Student: What chemical problem does this site on the HPt domain-containing protein from Planctomycetaceae pose for a minibinder?

Tutor: It is a mostly helical surface that mixes acidic side chains, hydrophobic ones and a glycine-rich stretch. A binder has to cover nonpolar patches and exposed backbone while accommodating the charges beside them. All the structures and outcomes we discuss are computed predictions, unchecked by experiment.

Student: The target sequence is: MISTQNLEPVRSEYADDEDFAELLEMFAEEIPDRRQRLEAAFADQNIEEVKTLAHQLKGAGGGYGYPDLTVVAARLESACKELDSAAMQTHYEALHAYLARITH

The starting binder, 90 residues long, is: SKEEAKQAAIAKVQPLLARLIEKLKSNEMVADFLQKIYNALDEDKLSLPIALKVLKDFLGYYRQDDVYDPEVEEIFQEVFRILEEAIRQQ

Computed backbone of the complex, before any changes:
Amino acid sequence: MISTQNLEPVRSEYADDEDFAELLEMFAEEIPDRRQRLEAAFADQNIEEVKTLAHQLKGAGGGYGYPDLTVVAARLESACKELDSAAMQTHYEALHAYLARITH
Amino acid sequence: SKEEAKQAAIAKVQPLLARLIEKLKSNEMVADFLQKIYNALDEDKLSLPIALKVLKDFLGYYRQDDVYDPEVEEIFQEVFRILEEAIRQQ
Repeated sequence: MISTQNLEPVRSEYADDEDFAELLEMFAEEIPDRRQRLEAAFADQNIEEVKTLAHQLKGAGGGYGYPDLTVVAARLESACKELDSAAMQTHYEALHAYLARITH
Repeated sequence: SKEEAKQAAIAKVQPLLARLIEKLKSNEMVADFLQKIYNALDEDKLSLPIALKVLKDFLGYYRQDDVYDPEVEEIFQEVFRILEEAIRQQ
């Protein structure tokens, strides 16, 4: 189980663009707070807040060059719109784990 | 000069970015992303080619959003036109 968990940092598509390094650092510094808010909203079964947080992360993935963040966040947002509890659990776990890999 | 052309482009683009921030403010992370681009250009910390690349990639995401506003598209296209012209003058 632990061996299948990816603990390696995810690199932004802009990771080698020195001009963008400060913006990537600022983004990565915000992620622990976003992750905690997502976790709290999910634990409270606050589907609207989970959907809102997923929607925001979907957009941020597009801006900061994390296309897989956008994909995983979009899946969670869609599960929330459909009120699909099993899909919400699956995609929450994926997004929550992915966020831990965005580090500086 | 090349630096004057860069600063003139930034001066033209910044009001357009401010309009985008206002139009997209319902998504706090997107609005903040655009504000950071705005600030980085103002502080001369972001090159025009990287700004163009990043903003074009973001528009690709935005086009897939279920809340698409063609006016947002038009503002981005004007930003790209200004940046592309300034880059050609470098």

How does p.Leu46Asn fare, in the loop between binder helices 2 and 3?

Tutor: It ranks far worse than the starting design. Leu46 rests against target Asp19, whereas asparagine only grazes target Asp19 and Leu23. Binder Lys36 gains a hydrogen bond to target Tyr64, but binder Lys53 loses its packing with target Tyr14. Leucine's nonpolar bulk may help seat this loop.

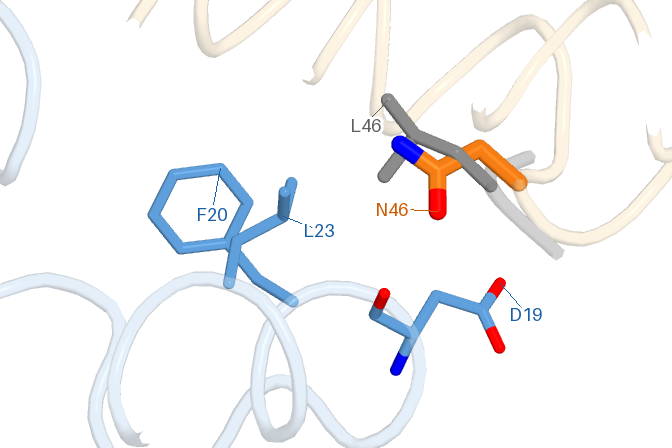
Position 46 in p.Leu46Asn with target Asp19, Phe20 and Leu23; close-ups show the old side chain gray, the new one orange and target residues blue. In every panel, a dashed line is a polar contact in that particular model; the description keeps to bonds found in a majority of the models.

Student: What about p.Asp57Asn, in helix 3?

Tutor: It is predicted to be beneficial and becomes the current lead. Both side chains hydrogen-bond to target Tyr14, so the contacts alone don't explain the gain. Plausibly, a neutral amide keeps the bond without bringing negative charge to an acidic surface.

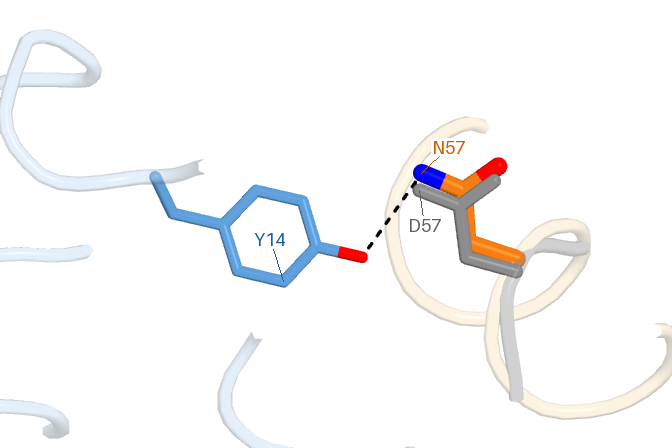
The p.Asp57Asn change beside target Tyr14.

Student: And p.Lys36Tyr, in helix 2?

Tutor: That ranks far below the current lead. Tyrosine still lies against target Leu23 and Met26 but cannot form lysine's salt bridge with target Glu30. Contacts shift elsewhere too: binder Phe33 reaches target Leu23, while binder Ile50 and Lys53 lose packing with target Asp17 and Tyr14, respectively. The rigid ring may disturb the wider fit.

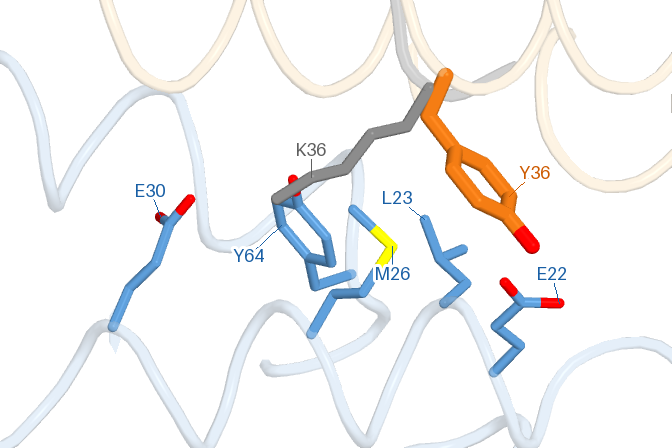
The p.Lys36Tyr change with target Leu23, Met26 and Glu30.

Student: What happens with p.Phe33Asn, also in helix 2?

Tutor: It is predicted to be strongly deleterious. Phe33 covers target Gly63 and Tyr64, and with asparagine the binder cannot be placed reliably. Glycine leaves backbone exposed for a flat ring to lie against, a role that a small amide probably cannot fill.

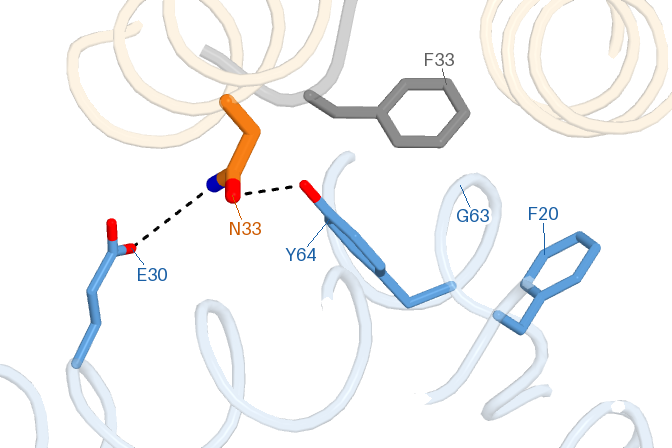
The p.Phe33Asn change near target Gly63 and Tyr64.

Student: How does the loop change p.Lys45Glu do?

Tutor: It is predicted to be neutral, so the lead stays. A salt bridge with target Glu22 gives way to neighboring negative charges. That sounds costly, but solvent may screen this pair enough that it matters little.

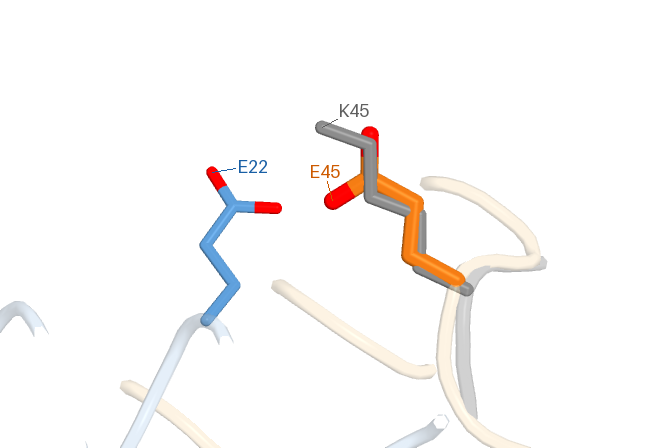
The p.Lys45Glu change beside target Glu22.

Student: And the combination p.Val30Thr + p.Phe33Val + p.Lys45Met?

Tutor: This candidate ranks much worse. In the lead, Val30 touches target Gly59, Phe33 covers target Gly63 and Tyr64, and Lys45 pairs with target Glu22. The candidate has no trustworthy placement from which to read new contacts. Given the asparagine result, losing the ring is a reasonable suspect, but the effects aren't separated.

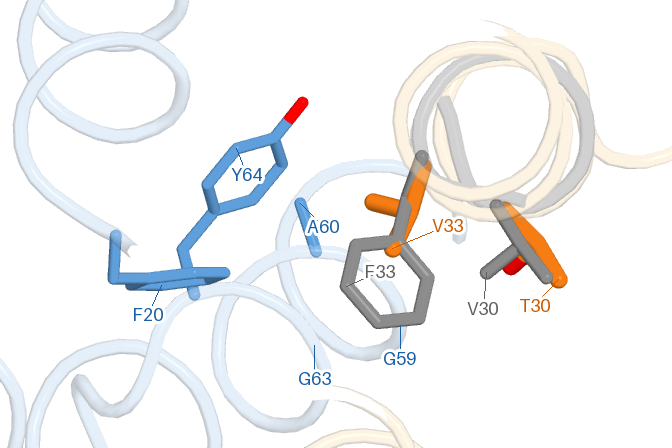
The p.Phe33Val and p.Val30Thr changes near target Gly59, Gly63 and Tyr64.

Student: What does p.Phe58Leu do, in helix 3?

Tutor: The prediction is strongly deleterious. Either residue merely brushes target Gly59, Gly62 and Gly63. Binder Phe33 even gains packing with target Phe20, and binder Lys36 a hydrogen bond to target Tyr64, so the contacts leave the drop unexplained. Perhaps the ring supports the binder's own shape here.

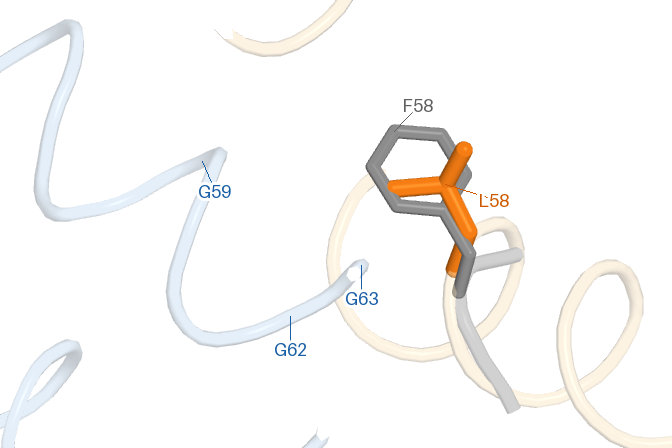
The p.Phe58Leu change facing target Gly59, Gly62 and Gly63.

Student: How about p.Asp66Glu, in the loop after helix 3?

Tutor: It ranks level with the lead and isn't adopted. Aspartate forms a salt bridge with target Lys81, while the longer glutamate finds no lasting partner. That bridge appears dispensable.

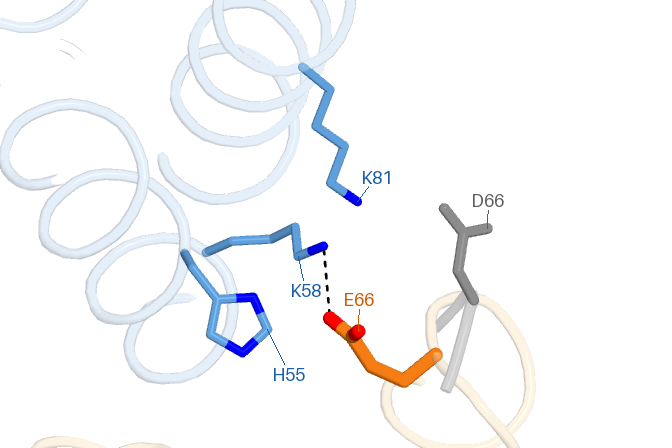
The p.Asp66Glu change with target His55, Lys58 and Lys81.

Student: What comes of p.Lys36Arg + p.Ile50Leu + p.Phe58Tyr, across helices 2 and 3?

Tutor: This candidate ranks better and becomes the current lead, retaining Asn57. Arg36 keeps lysine's contacts with target Leu23, Met26 and Glu30 and adds a hydrogen bond to target Tyr64. Leu50 reaches target Phe20 as well as Asp17 and Asp19, and Tyr58 settles against target Gly63. Binder Ile37 now meets target Leu23, though binder Ser47 loses a hydrogen bond to target Asp19. Fuller packing may explain the gain, but no single change can claim it.

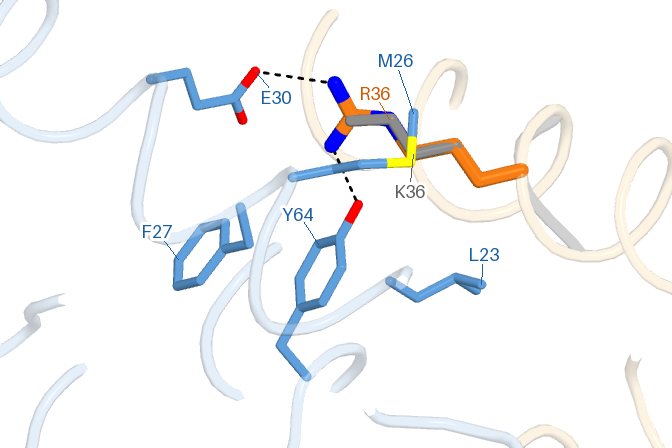
The p.Lys36Arg change with target Leu23, Met26, Glu30 and Tyr64.

Student: How does p.Val30Ile compare, in helix 2?

Tutor: It is predicted to be neutral, and valine stays. Both branched side chains sit against target Gly59, although binder Asn27 loses its hydrogen bond to the backbone of target His55. The extra carbon seems to bring no net advantage.

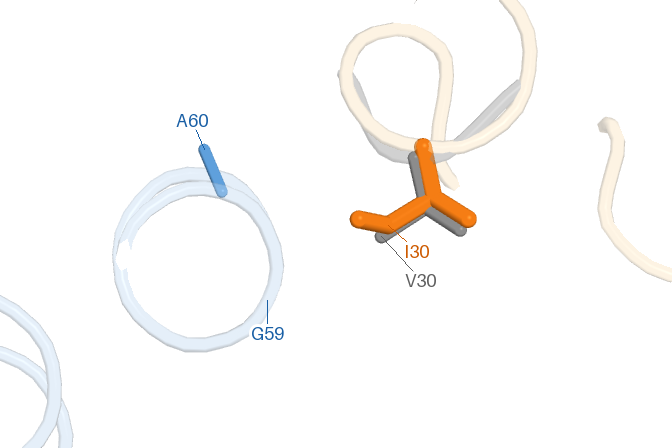
The p.Val30Ile change beside target Gly59 and Ala60.

Student: And p.Arg36Gln?

Tutor: It ranks about the same, so the lead keeps arginine. Glutamine preserves the packing with target Leu23 and Met26 but gives up the salt bridge to target Glu30 and the hydrogen bond to target Tyr64. Binder Ile37 also parts from target Leu23. Charge thus looks optional in this lead, which suggests that tyrosine's earlier problem is shape. Lysine, arginine and glutamine are all slender and flexible.

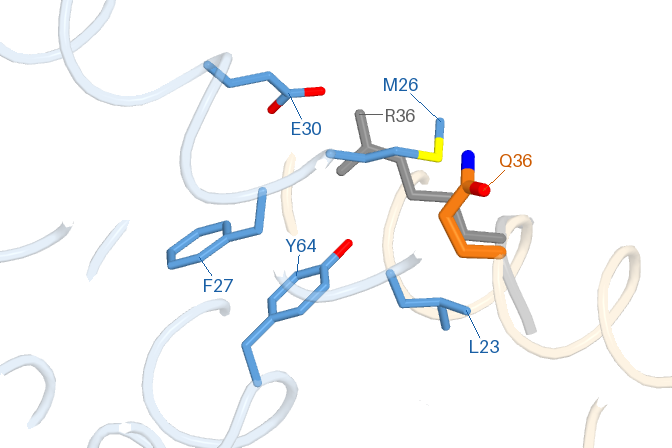
The p.Arg36Gln change with target Leu23, Met26, Glu30 and Tyr64.

Student: What if position 58 reverts, with p.Tyr58Phe?

Tutor: The effect is predicted to be neutral, and Tyr58 remains. Either ring lies against target Gly63, so the hydroxyl seems unnecessary. Together with the leucine result, this points to the aromatic ring as the useful feature.

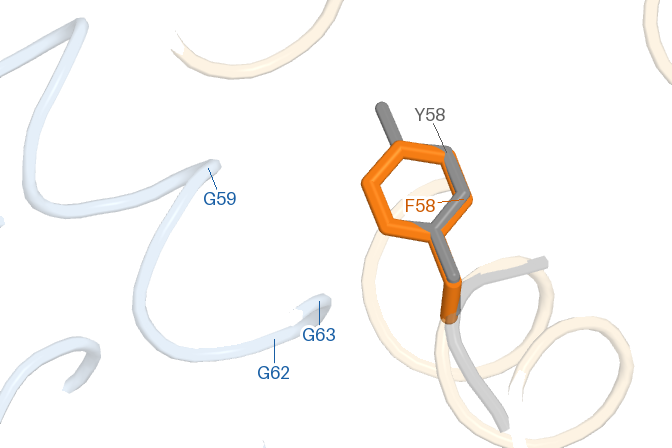
The p.Tyr58Phe change facing target Gly59, Gly62 and Gly63.

Student: How does p.Phe33Arg fare?

Tutor: It ranks far worse. The ring's contact with target Gly63 and Tyr64 is given up, and no dependable arrangement of the complex emerges. Arginine is large, so size alone apparently cannot replace an aromatic face.

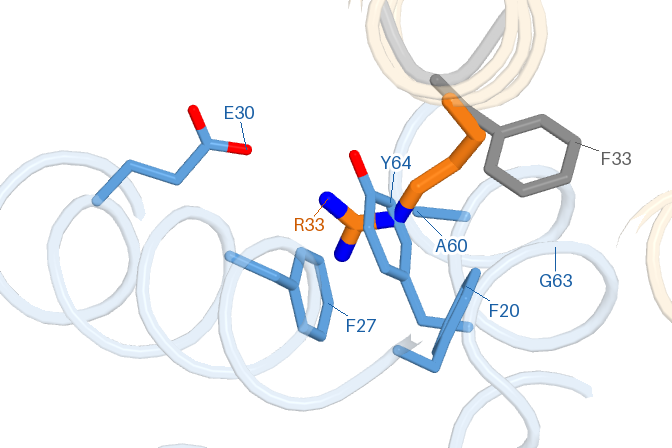
The p.Phe33Arg variant laid onto the earlier design's pose, near target Phe20, Gly63 and Tyr64.

Student: What about p.Val54Phe, in helix 3?

Tutor: It is predicted to be highly deleterious. Phenylalanine meets the same partners as valine, target Tyr14 and Phe20, so the cause isn't evident from the contacts. A likely reading is that valine already fills the space and a ring crowds it.

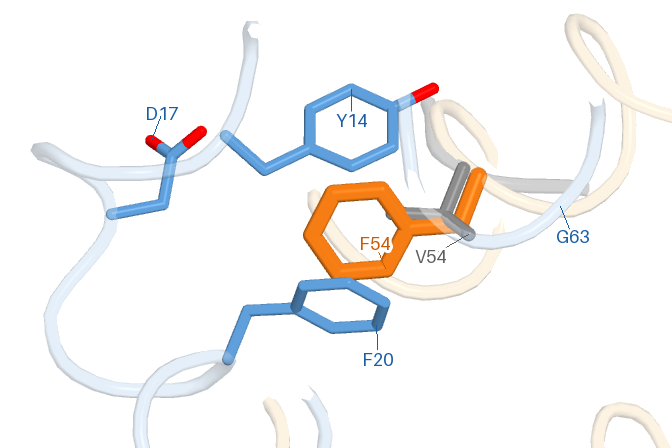
The p.Val54Phe change against target Tyr14 and Phe20.

Student: And p.Glu28Asp, at the start of helix 2?

Tutor: The ranking is essentially unchanged, so Glu28 stays. The shorter acid keeps the salt bridge with target Arg34 and adds a hydrogen bond to target Gln56. An exposed hydrogen bond may gain little because it replaces one with water.

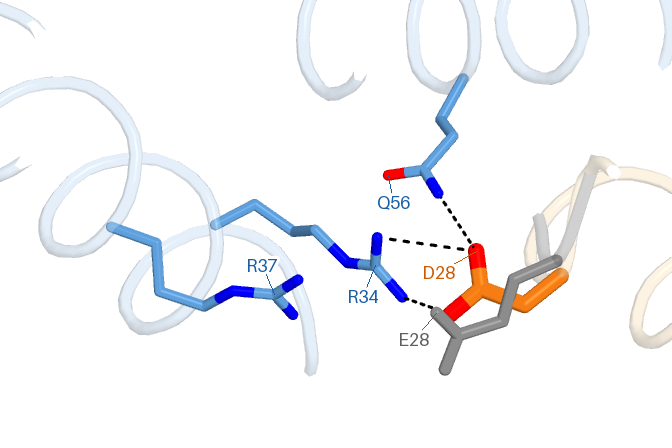
The p.Glu28Asp change with target Arg34, Arg37 and Gln56.

Student: What does p.Phe33Tyr do?

Tutor: It is predicted to be neutral and isn't carried forward. Tyrosine covers target Gly63 and Tyr64 as phenylalanine does, and also hydrogen-bonds to the Gly63 backbone. Unlike asparagine, valine and arginine, it preserves the ring, which seems to matter more than the added bond.

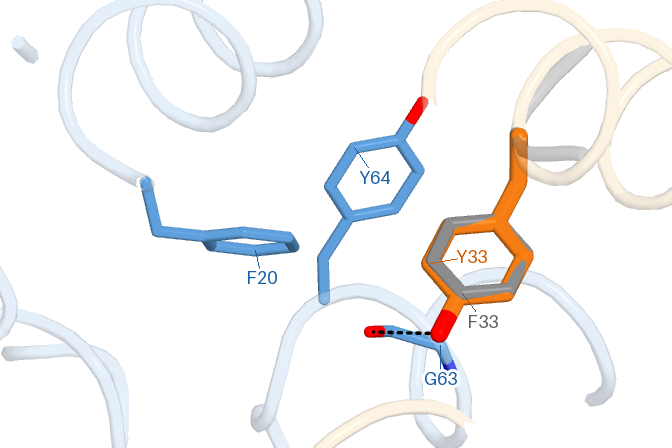
The p.Phe33Tyr change with target Phe20, Gly63 and Tyr64.

Student: How does p.Tyr58Phe + p.Tyr61His + p.Arg81Ala compare?

Tutor: It ranks alongside the current lead, which stands. Phe58 maintains contact with target Gly63. His61 touches target Gly62, as tyrosine does, and also target Pro67. Binder position 81, in helix 4, has no persistent target contact as either residue. The set seems tolerated, perhaps because both interface positions keep flat rings.

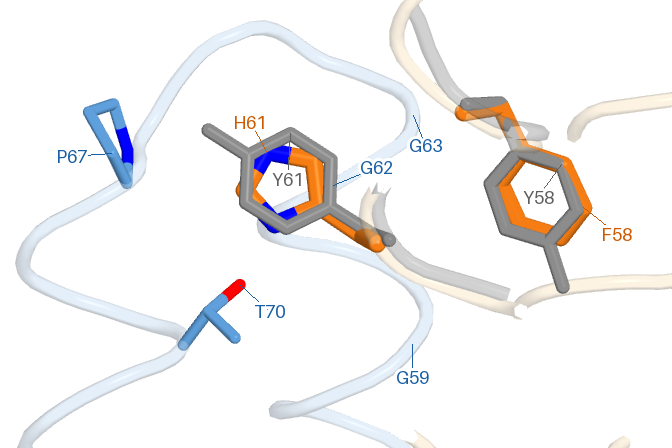
The p.Tyr61His and p.Tyr58Phe changes near target Gly62, Gly63 and Pro67.

Student: And p.Glu28Gln?

Tutor: The prediction is neutral, leaving the lead as it is. The salt bridge with target Arg34 disappears, and glutamine only skims target Gln56. Since glutamate, aspartate and glutamine all rank alike, the charge here probably contributes little.

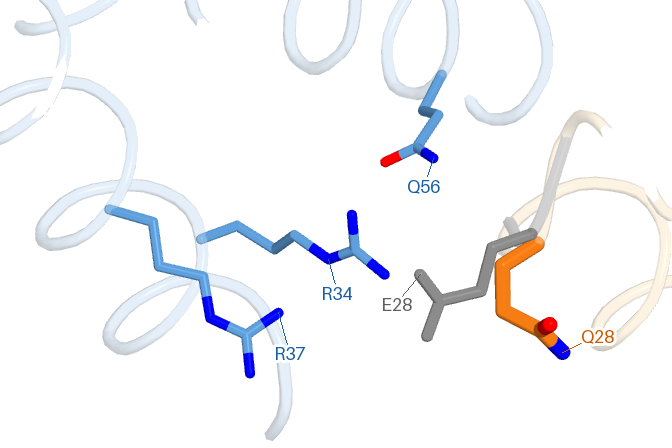
The p.Glu28Gln change with target Arg34, Arg37 and Gln56.

Student: Which design is best overall?

Tutor: The one carrying p.Lys36Arg + p.Ile50Leu + p.Asp57Asn + p.Phe58Tyr. It ranks better than the start, and its interface is predicted with confidence.

Its sequence is: SKEEAKQAAIAKVQPLLARLIEKLKSNEMVADFLQRIYNALDEDKLSLPLALKVLKNYLGYYRQDDVYDPEVEEIFQEVFRILEEAIRQQ

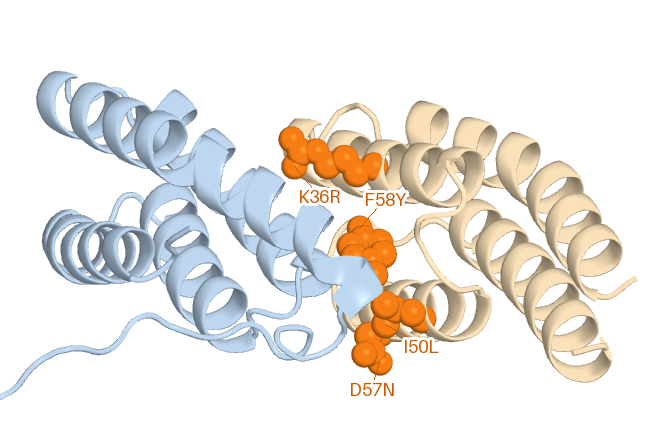
The final complex, with the target pale blue, the binder pale orange and side chains that differ from the start as orange spheres.

Student: So what does this target want from a binder?

Tutor: The predictions favor aromatic rings, phenylalanine or tyrosine, at binder positions 33 and 58, facing the region around target Gly63. They favor a compact valine at 54 against target Tyr14 and Phe20, leucine at 46 beside target Asp19, and a neutral amide at 57 bonding to target Tyr14. Position 36 suits a flexible chain across target Leu23 and Met26. Leu50 belongs to an improved combination, though its own share is unknown. Binder Met29 nestles among target Phe27, Leu57 and Ala60, but no candidate tests it.

The salt bridges from binder positions 28, 36, 45 and 66 each look expendable, and extra hydrogen bonds don't reliably help. The predictions argue against removing the rings at 33 or 58, putting bulky rings at 36 or 54, and trading Leu46 for a small polar residue.